Redesigning a nanobody against a TfoX family protein

The starting design was a nanobody of 112 residues that had no well-defined placement on its target, a TfoX family protein from Hyphomicrobiales (possibly just one domain of it). All structures and effects on binding described here came from computation, and none was measured.

Target sequence: MFGGAGVYCDGLMFGLVAGEVLYFRVDAGNGAAFAAEGLEPFTYQARGRDVVLPYRRVPERLFDDPDEMTAWAREALAAARRAAARRRPRHGRSRP

Starting nanobody: EVQLVESGGGLVQAGGSLRLSCVASGITFSNAVMAWYRQPPGNERDWVATIQLKGTRYADSVKGRFTVSRDNAKNTLYLQMNSLEPEDTATYYCWDLNHIIWGQGTLVTVSS

A model of the two together, with the target as the first chain:
Amino acid sequence: MFGGAGVYCDGLMFGLVAGEVLYFRVDAGNGAAFAAEGLEPFTYQARGRDVVLPYRRVPERLFDDPDEMTAWAREALAAARRAAARRRPRHGRSRP
Amino acid sequence: EVQLVESGGGLVQAGGSLRLSCVASGITFSNAVMAWYRQPPGNERDWVATIQLKGTRYADSVKGRFTVSRDNAKNTLYLQMNSLEPEDTATYYCWDLNHIIWGQGTLVTVSS
Repeated sequence: MFGGAGVYCDGLMFGLVAGEVLYFRVDAGNGAAFAAEGLEPFTYQARGRDVVLPYRRVPERLFDDPDEMTAWAREALAAARRAAARRRPRHGRSRP
Repeated sequence: EVQLVESGGGLVQAGGSLRLSCVASGITFSNAVMAWYRQPPGNERDWVATIQLKGTRYADSVKGRFTVSRDNAKNTLYLQMNSLEPEDTATYYCWDLNHIIWGQGTLVTVSS
């Protein structure tokens, strides 16, 4: 059970806010930037176990740097889109 | 389609006040993070203020003079600008992190 709110674009969750902390979705495509800054993953407890979601804390400095924040948000959305593409069957050519 | 439309810009004398609005259409505000930026003539776009679920943040140059707020029932983000200075002259843009979109901007000109 997590007590936060999702950050969505076109129905696709690419971030979340829990407490006062903003997290962005990560995958191999953007995770290095988060690891380089030592940013923690989002975790919550369910049934006495830690559940780790593919989201990492956004650096506080980005709130003071809107252009960089936008770039990181775009990468998080790209990660979310990659995840969604892996779930969809490969018949998009017949129907957009 | 999601759109952000800024309004409220105009010509104002130094020391004056102005209130900008950013109305979102095509969505209901359930936003975690929204912001105002500005682009002074001939310069890069600068961050002004951010509002999130809990809390607001301001650039040092506007702290104490500008206030960001929102009315989720009206899908509107506001920027109250007080004690305006000529250096505040810029096109002001609304930004919505949730949709990674920008408005088209509203021009604010502060004259001496």

Numbering runs sequentially along each chain, without an antibody scheme. Every replacement was in the nanobody, and each design was built on and compared with the best so far, the incumbent.

The first design combined L53M in CDR2 with N98P in CDR3, neither old residue having a definable partner. Predicted affinity was about the same. The nanobody still had no reliable placement, and the start remained the incumbent.

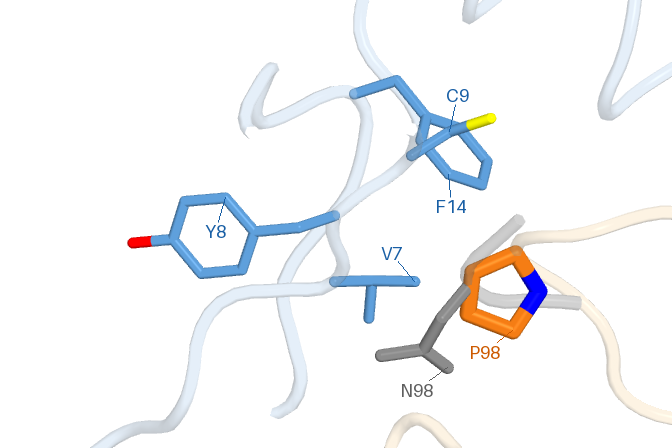
N98P near target Val7, Tyr8 and Cys9, with the old side chain gray, the new one orange and target residues blue. Each close-up shows one of several predicted models, with close polar atoms joined by dashes; some don't hold up in repeat predictions, and the text doesn't count them.

G55V in CDR2 and I100M in CDR3 came next, again at positions without assignable contacts. Computed binding went up greatly, and this became the incumbent. The nanobody now had a defined seat, with Val55 against the target's loop residue Glu20 and Met100 along helical Thr70, Ala73, Arg74 and Leu77. Valine adds nonpolar surface, and flexible methionine can follow a helix face, including the aliphatic stem of an arginine. Either or both may have anchored the complex.

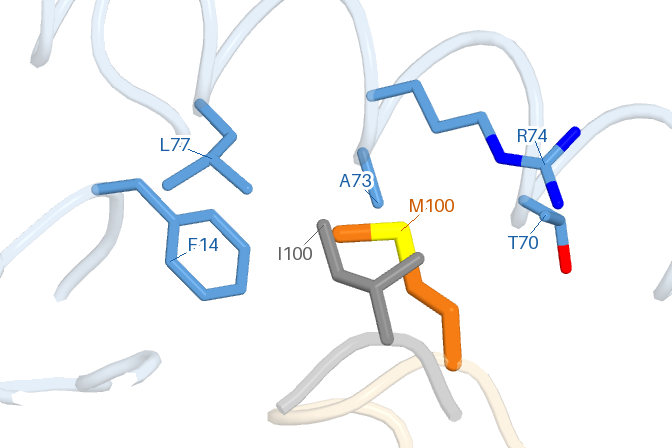
I100M beside target Thr70, Ala73, Arg74 and Leu77.

The third design carried N31L, Q52Y, W95Y and N98D. Asn31 in CDR1 had touched target Ala5, Gln52 had met Val17, and Trp95 had rested on Met69, while Asn98 lay against Val7 and hydrogen-bonded to the Tyr8 backbone. Predicted affinity was far lower, and the placement became uncertain. Aspartate lacks asparagine's side-chain hydrogen-bond donor, one possible cause among several.

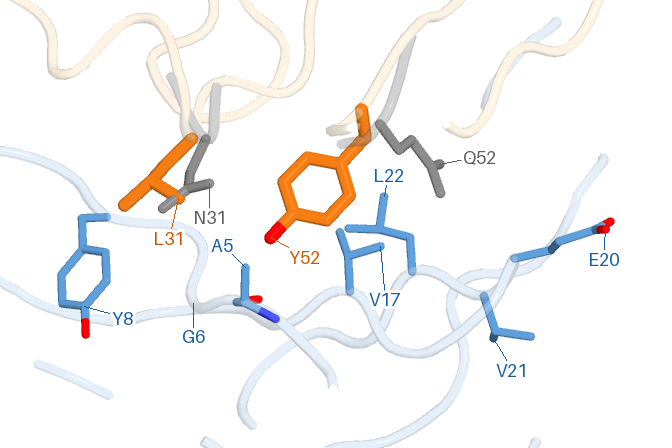
Q52Y and N31L overlaid on the incumbent's pose, near target Ala5, Val17 and Leu22.

V33A and L53V shortened two side chains facing the target's strands. Val33 had grazed Val7, Val17 and Leu22, and Leu53 had covered Ala5 and Val17. Computed binding went down sharply. Ala33 had no lasting partner and Val53 only brushed Ala5, although the nanobody's Leu97 picked up Val7. The smaller residues probably left this hydrophobic surface underfilled.

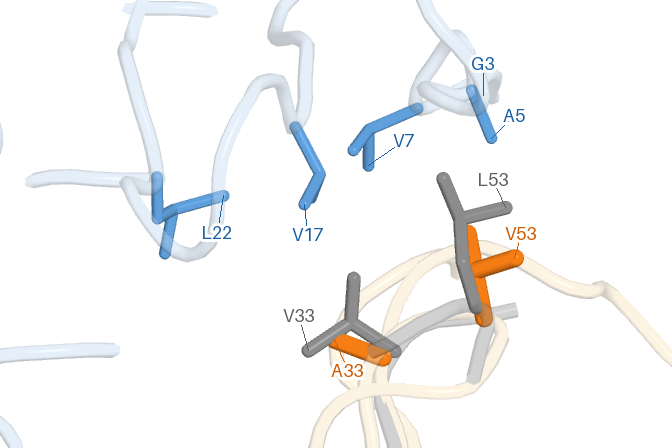
L53V and V33A near target Ala5, Val7, Val17 and Leu22.

V33P was then paired with L97Y, altering the light contact at 33 and a CDR3 leucine that sat against target Leu22 and Phe24. The result was a much lower predicted affinity, with no dependable docking. Proline may have distorted CDR1, or tyrosine may have crowded the leucine's site.

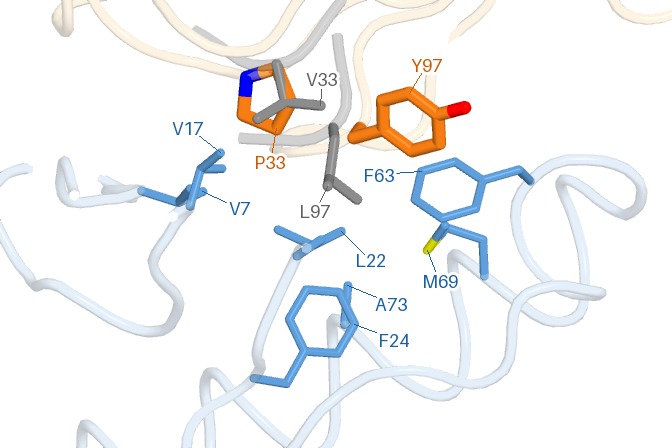
L97Y and V33P near target Val7, Leu22 and Phe24.

Another design brought together L53Y, R57S, L97V and N98A. These residues had supplied, respectively, the packing against target Ala5 and Val17, a salt bridge to Glu60, the contact with Leu22 and Phe24, and the Tyr8 hydrogen bond. Computed binding fell steeply, and no clear complex emerged. Serine cannot form a salt bridge, nor alanine a side-chain hydrogen bond, so several supports were probably removed at once.

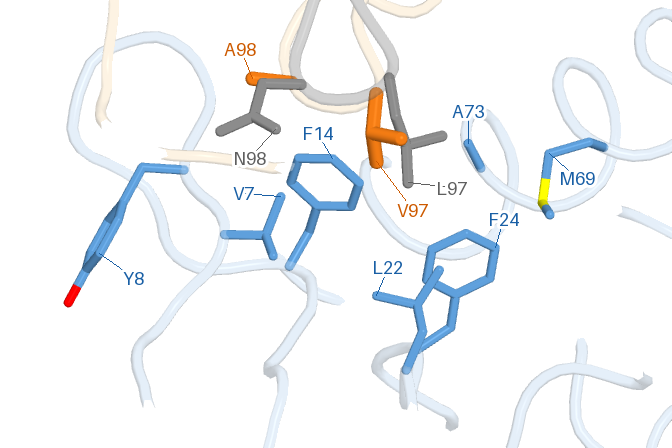
L97V and N98A near target Val7, Tyr8, Leu22 and Phe24.

V55T, R57V, L97W and N98F replaced the residues facing target Glu20, Glu60, the Leu22 and Phe24 patch, and Val7 and Tyr8. Predicted affinity was far lower, and the orientation was unresolved. Losing the charge at 57 could have contributed, as could adjacent bulky rings in CDR3.

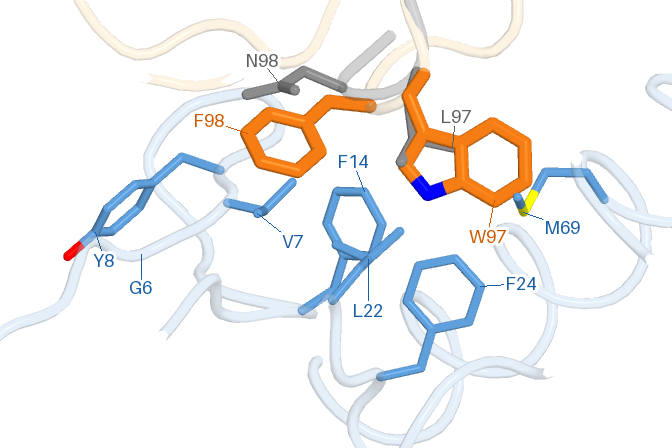
L97W and N98F overlaid on the incumbent's pose, near target Tyr8, Leu22 and Phe24.

The eighth design, V33N, Q52R, L97I and N98H, changed residues that had all met the target's strands, around Val7, Tyr8, Val17, Leu22 and Phe24. Computed binding dropped a long way, leaving no trustworthy placement. A polar amide at 33 and a charge at 52 were plausibly poor matches for nonpolar neighbors.

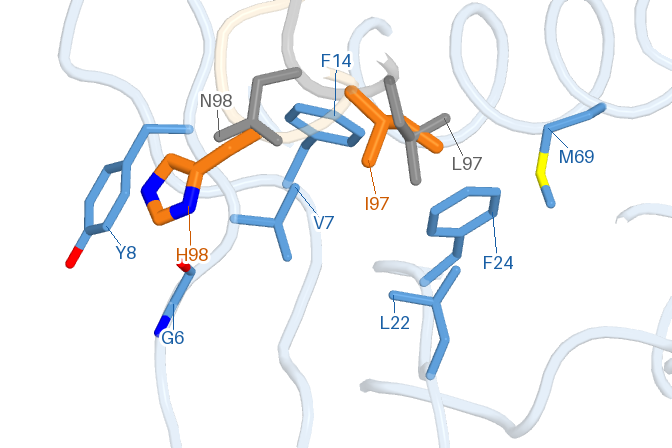
L97I and N98H near target Val7, Tyr8, Leu22 and Phe24.

R57W exchanged the partner of target Glu60 for an aromatic residue, while M100I restored the original residue against the helix running from Thr70 to Leu77. Predicted affinity was much lower. Trp57 reached Val17 and Phe63 and hydrogen-bonded to the Glu20 backbone, but the salt bridge was gone. Ile100 kept Thr70 and Arg74 while losing Ala73 and Leu77. Elsewhere, the nanobody's Val33 settled against Val7, Gln52 bonded to the Gly6 backbone, and Leu53 left Val17. The new contacts apparently could not make up for the lost charge pair, the shorter reach at 100, or both.

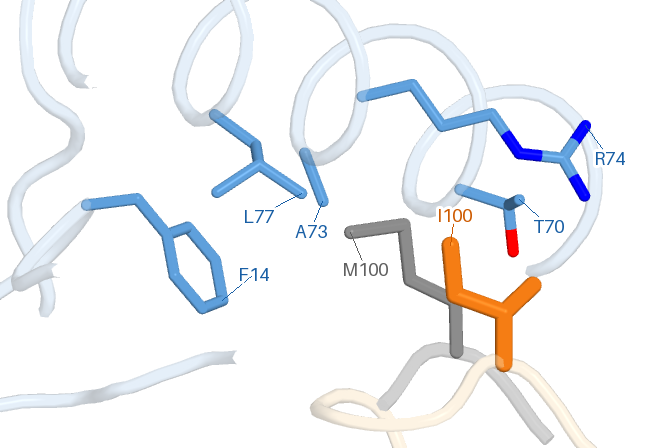
M100I beside target Thr70, Ala73, Arg74 and Leu77.

L97Q was tried alone, at the leucine touching target Leu22 and Phe24. Computed binding went down heavily, and the nanobody no longer docked convincingly. Glutamine is of broadly similar size, so the likely cost was burying its polar amide on a hydrophobic patch.

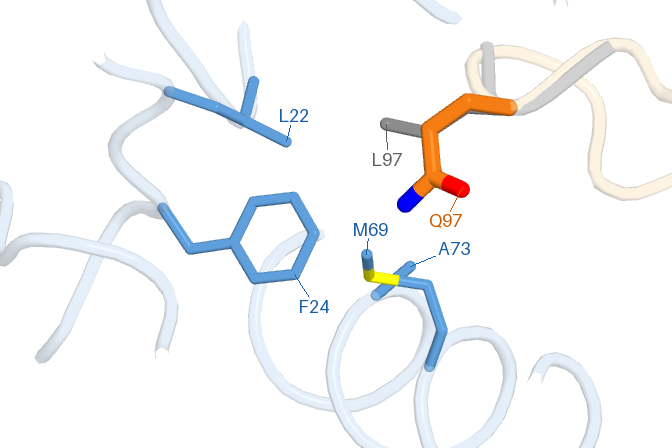
L97Q overlaid on the incumbent's pose, near target Leu22, Phe24 and Met69.

V33I, L53F and V55I enlarged the side chains near target Val7, Ala5 and Glu20, respectively, and N98K replaced the hydrogen-bond partner of Tyr8. Predicted affinity was far lower. With no reliable complex to inspect, the cause stayed open, though a long, charged lysine beside the strand was one candidate.

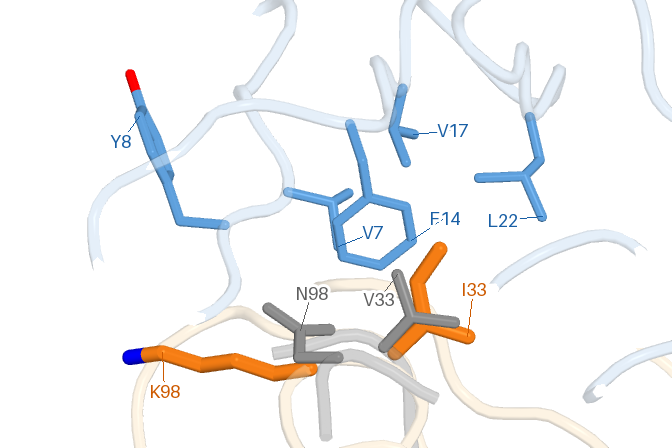
N98K and V33I near target Val7, Tyr8 and Val17.

V33W and L97I altered the two aliphatic residues that shared target Leu22. A large fall in computed binding followed, and the placement was again uncertain. Tryptophan may have been too big, or isoleucine's branching may have fitted Phe24 poorly.

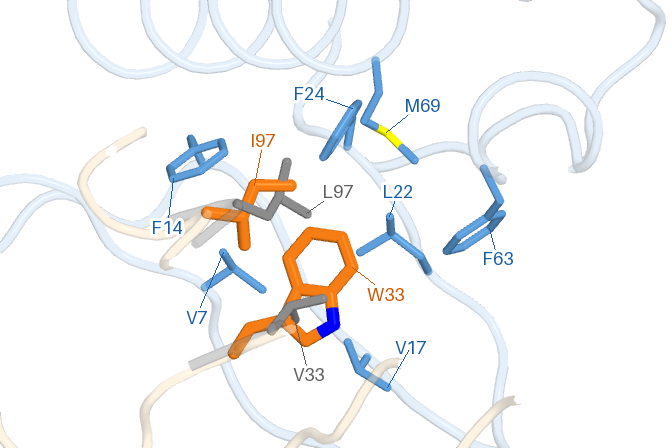
L97I and V33W near target Val17, Leu22 and Phe24.

Q52M was a single replacement of the CDR2 glutamine lying against target Val17. Predicted affinity was higher, and this design took over as incumbent. Met52 kept the Val17 contact, and neighboring Leu53 now also reached Gly4. Methionine has roughly glutamine's length and flexibility without its amide, which probably suited the nonpolar strand better.

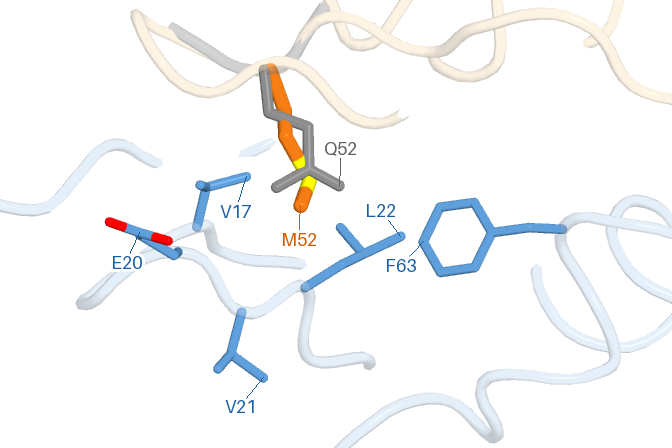
Q52M near target Val17, Val21, Leu22 and Phe63.

The next design combined T28S, A32D, L53F and R57K. Thr28 and Ala32 in CDR1 had no persistent partners, and Leu53 covered target Gly4, Ala5 and Val17. Arg57 in this incumbent paired with Glu60, leaned on Phe63 and hydrogen-bonded to the Glu20 backbone. Computed binding went up, and all four replacements were carried forward.

Ser28 and Asp32 made no regular contact, Phe53 kept leucine's partners, and Lys57 retained Glu60 and Phe63 without the backbone bond. The nanobody's Trp95 gained Pro66, while Leu97 lost Leu22. A flat ring might cover glycine and alanine well, but the contacts did not clearly explain the gain. Phe53 had also appeared in the eleventh design, so it was no guarantee of improvement.

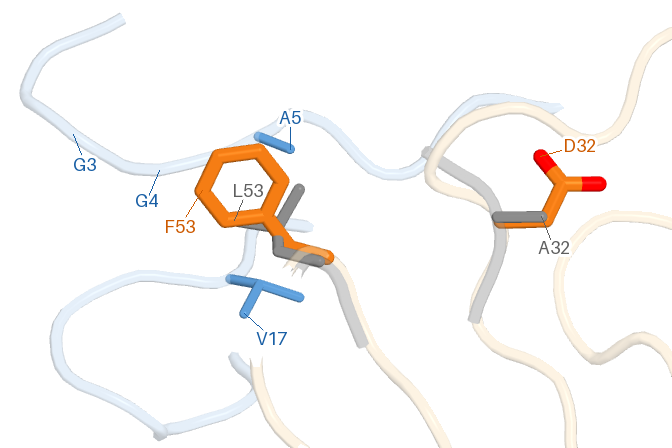
L53F and A32D, with target Gly3, Gly4, Ala5 and Val17.

V33F and N98V replaced the valine skimming target Val7, Val17 and Leu22 and the asparagine bonded to Tyr8. Predicted affinity was lower. Phe33 met Leu22 and Val98 touched Cys9, but the hydrogen bond disappeared. The nanobody's Phe53 shifted from Gly4 toward Gly6 and Val7, Asn31 lost Ala5, and Met52 lost a contact with Val21. The missing bond or displacement by the new ring could account for the decline.

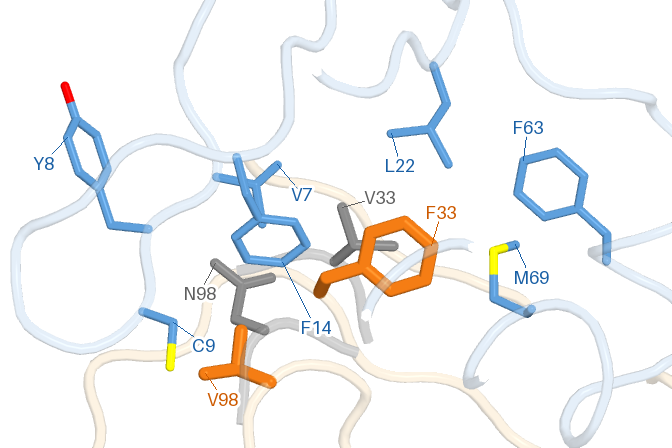
N98V and V33F near target Tyr8, Cys9 and Leu22.

N31D, F53V, V55I and L97R changed the residues lying against target Ala5, the Gly4, Ala5 and Val17 surface, Glu20, and Phe24, respectively. Computed binding went far down, with no settled orientation. Arginine at 97 would put a charge where even glutamine had been poorly tolerated, and valine at 53 probably offered too little cover.

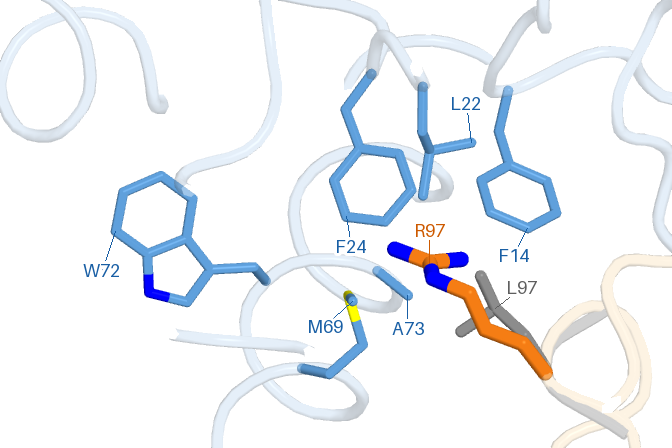
L97R overlaid on the incumbent's pose, near target Leu22, Phe24 and Met69.

N31Y, V33A, V55P and K57R were made together. The old residues had touched target Ala5, the Val7, Val17 and Leu22 cluster, Glu20, and Glu60 with Phe63. Predicted affinity was much lower. Pro55 and Arg57 preserved their predecessors' contacts, whereas Tyr31 and Ala33 held none steadily. The nanobody's Asn98 regained Val7, but Met52 lost Val21 and Trp95 lost Pro66. Looser packing around CDR1 was a plausible cause, though proline could also have strained CDR2.

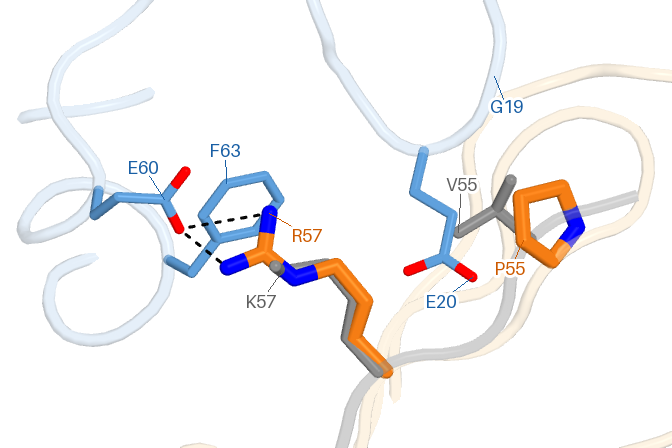
K57R and V55P near target Glu20, Glu60 and Phe63.

N31T, V33L, T50I and L97F followed, at residues that had met target Ala5, the same nonpolar cluster, Phe63 and Phe24, respectively. Computed binding went down substantially. Leu33 pressed on Val7 and Val17 and Ile50 kept Phe63, but Thr31 lost Ala5 and Phe97 traded Phe24 for Met69. The nanobody's Met52, Phe53 and Trp95 lost Val21, Gly4 and Pro66, respectively, suggesting that extra bulk had nudged it out of register.

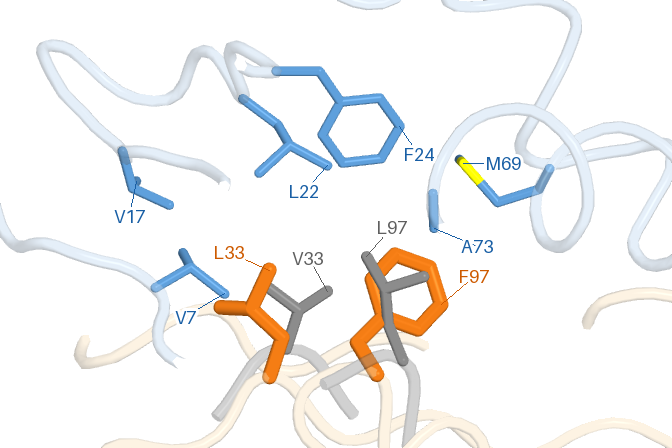
L97F and V33L near target Val7, Val17, Phe24 and Met69.

N31A trimmed only the asparagine touching target Ala5. Predicted affinity was essentially unchanged, and the incumbent stayed. Ala31 made no consistent contact, so this interaction seemed dispensable, and its loss was unlikely to explain the earlier declines.

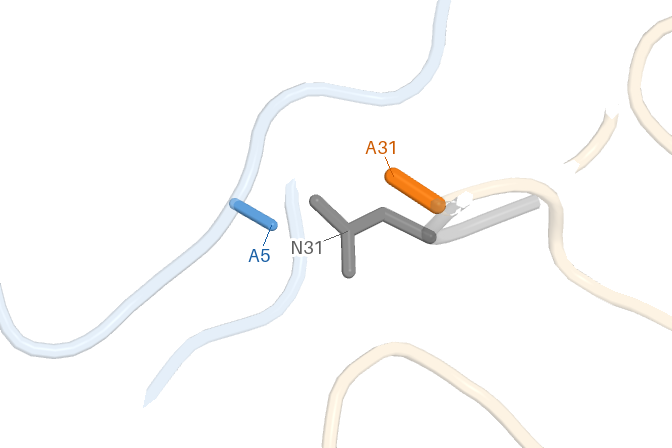
N31A beside target Ala5.

The best design overall was the fourteenth, carrying T28S, A32D, Q52M, L53F, G55V, R57K and I100M. Its predicted affinity was far higher than that of the start, and its interface was modelled with confidence.

Final nanobody: EVQLVESGGGLVQAGGSLRLSCVASGISFSNDVMAWYRQPPGNERDWVATIMFKVTKYADSVKGRFTVSRDNAKNTLYLQMNSLEPEDTATYYCWDLNHMIWGQGTLVTVSS

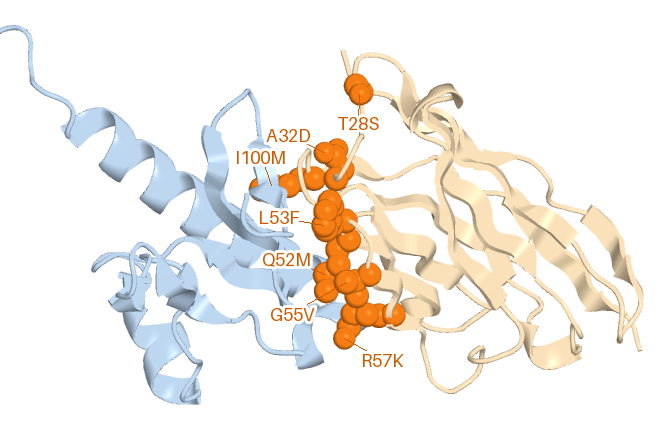
The final complex, with the target pale blue, the nanobody pale orange and side chains that differ from the start as orange spheres.

The predictions favored a largely hydrophobic surface spanning the target's strands and helices. On the strands, that meant methionine at nanobody position 52 against Val17, Val21 and Leu22, a large nonpolar residue at 53 over Gly4, Ala5 and Val17, and leucine at 97 against Phe24, with Val55 beside the Glu20 loop. On the helices, Met100 followed Thr70, Ala73 and Arg74, and Trp95 covered Pro66 and Met69. The nanobody's Thr50, Met52 and framework Trp47 gathered around Phe63, while framework Tyr37 and Trp102 met Pro66. The favored polar anchors were a positive residue at 57 for Glu60, Asn98 for the Tyr8 backbone, and Tyr37 for the Phe63 backbone.

The predictions argued most directly against a polar residue at 97. They also disfavored designs that shrank 53, removed the charge at 57, replaced Asn98 in the docked complex, or put anything but valine at 33 or leucine at 97, although that evidence came mostly from combined replacements. Added bulk was no general remedy, and the models preferred nonpolar side chains that fitted closely without disturbing the polar anchors.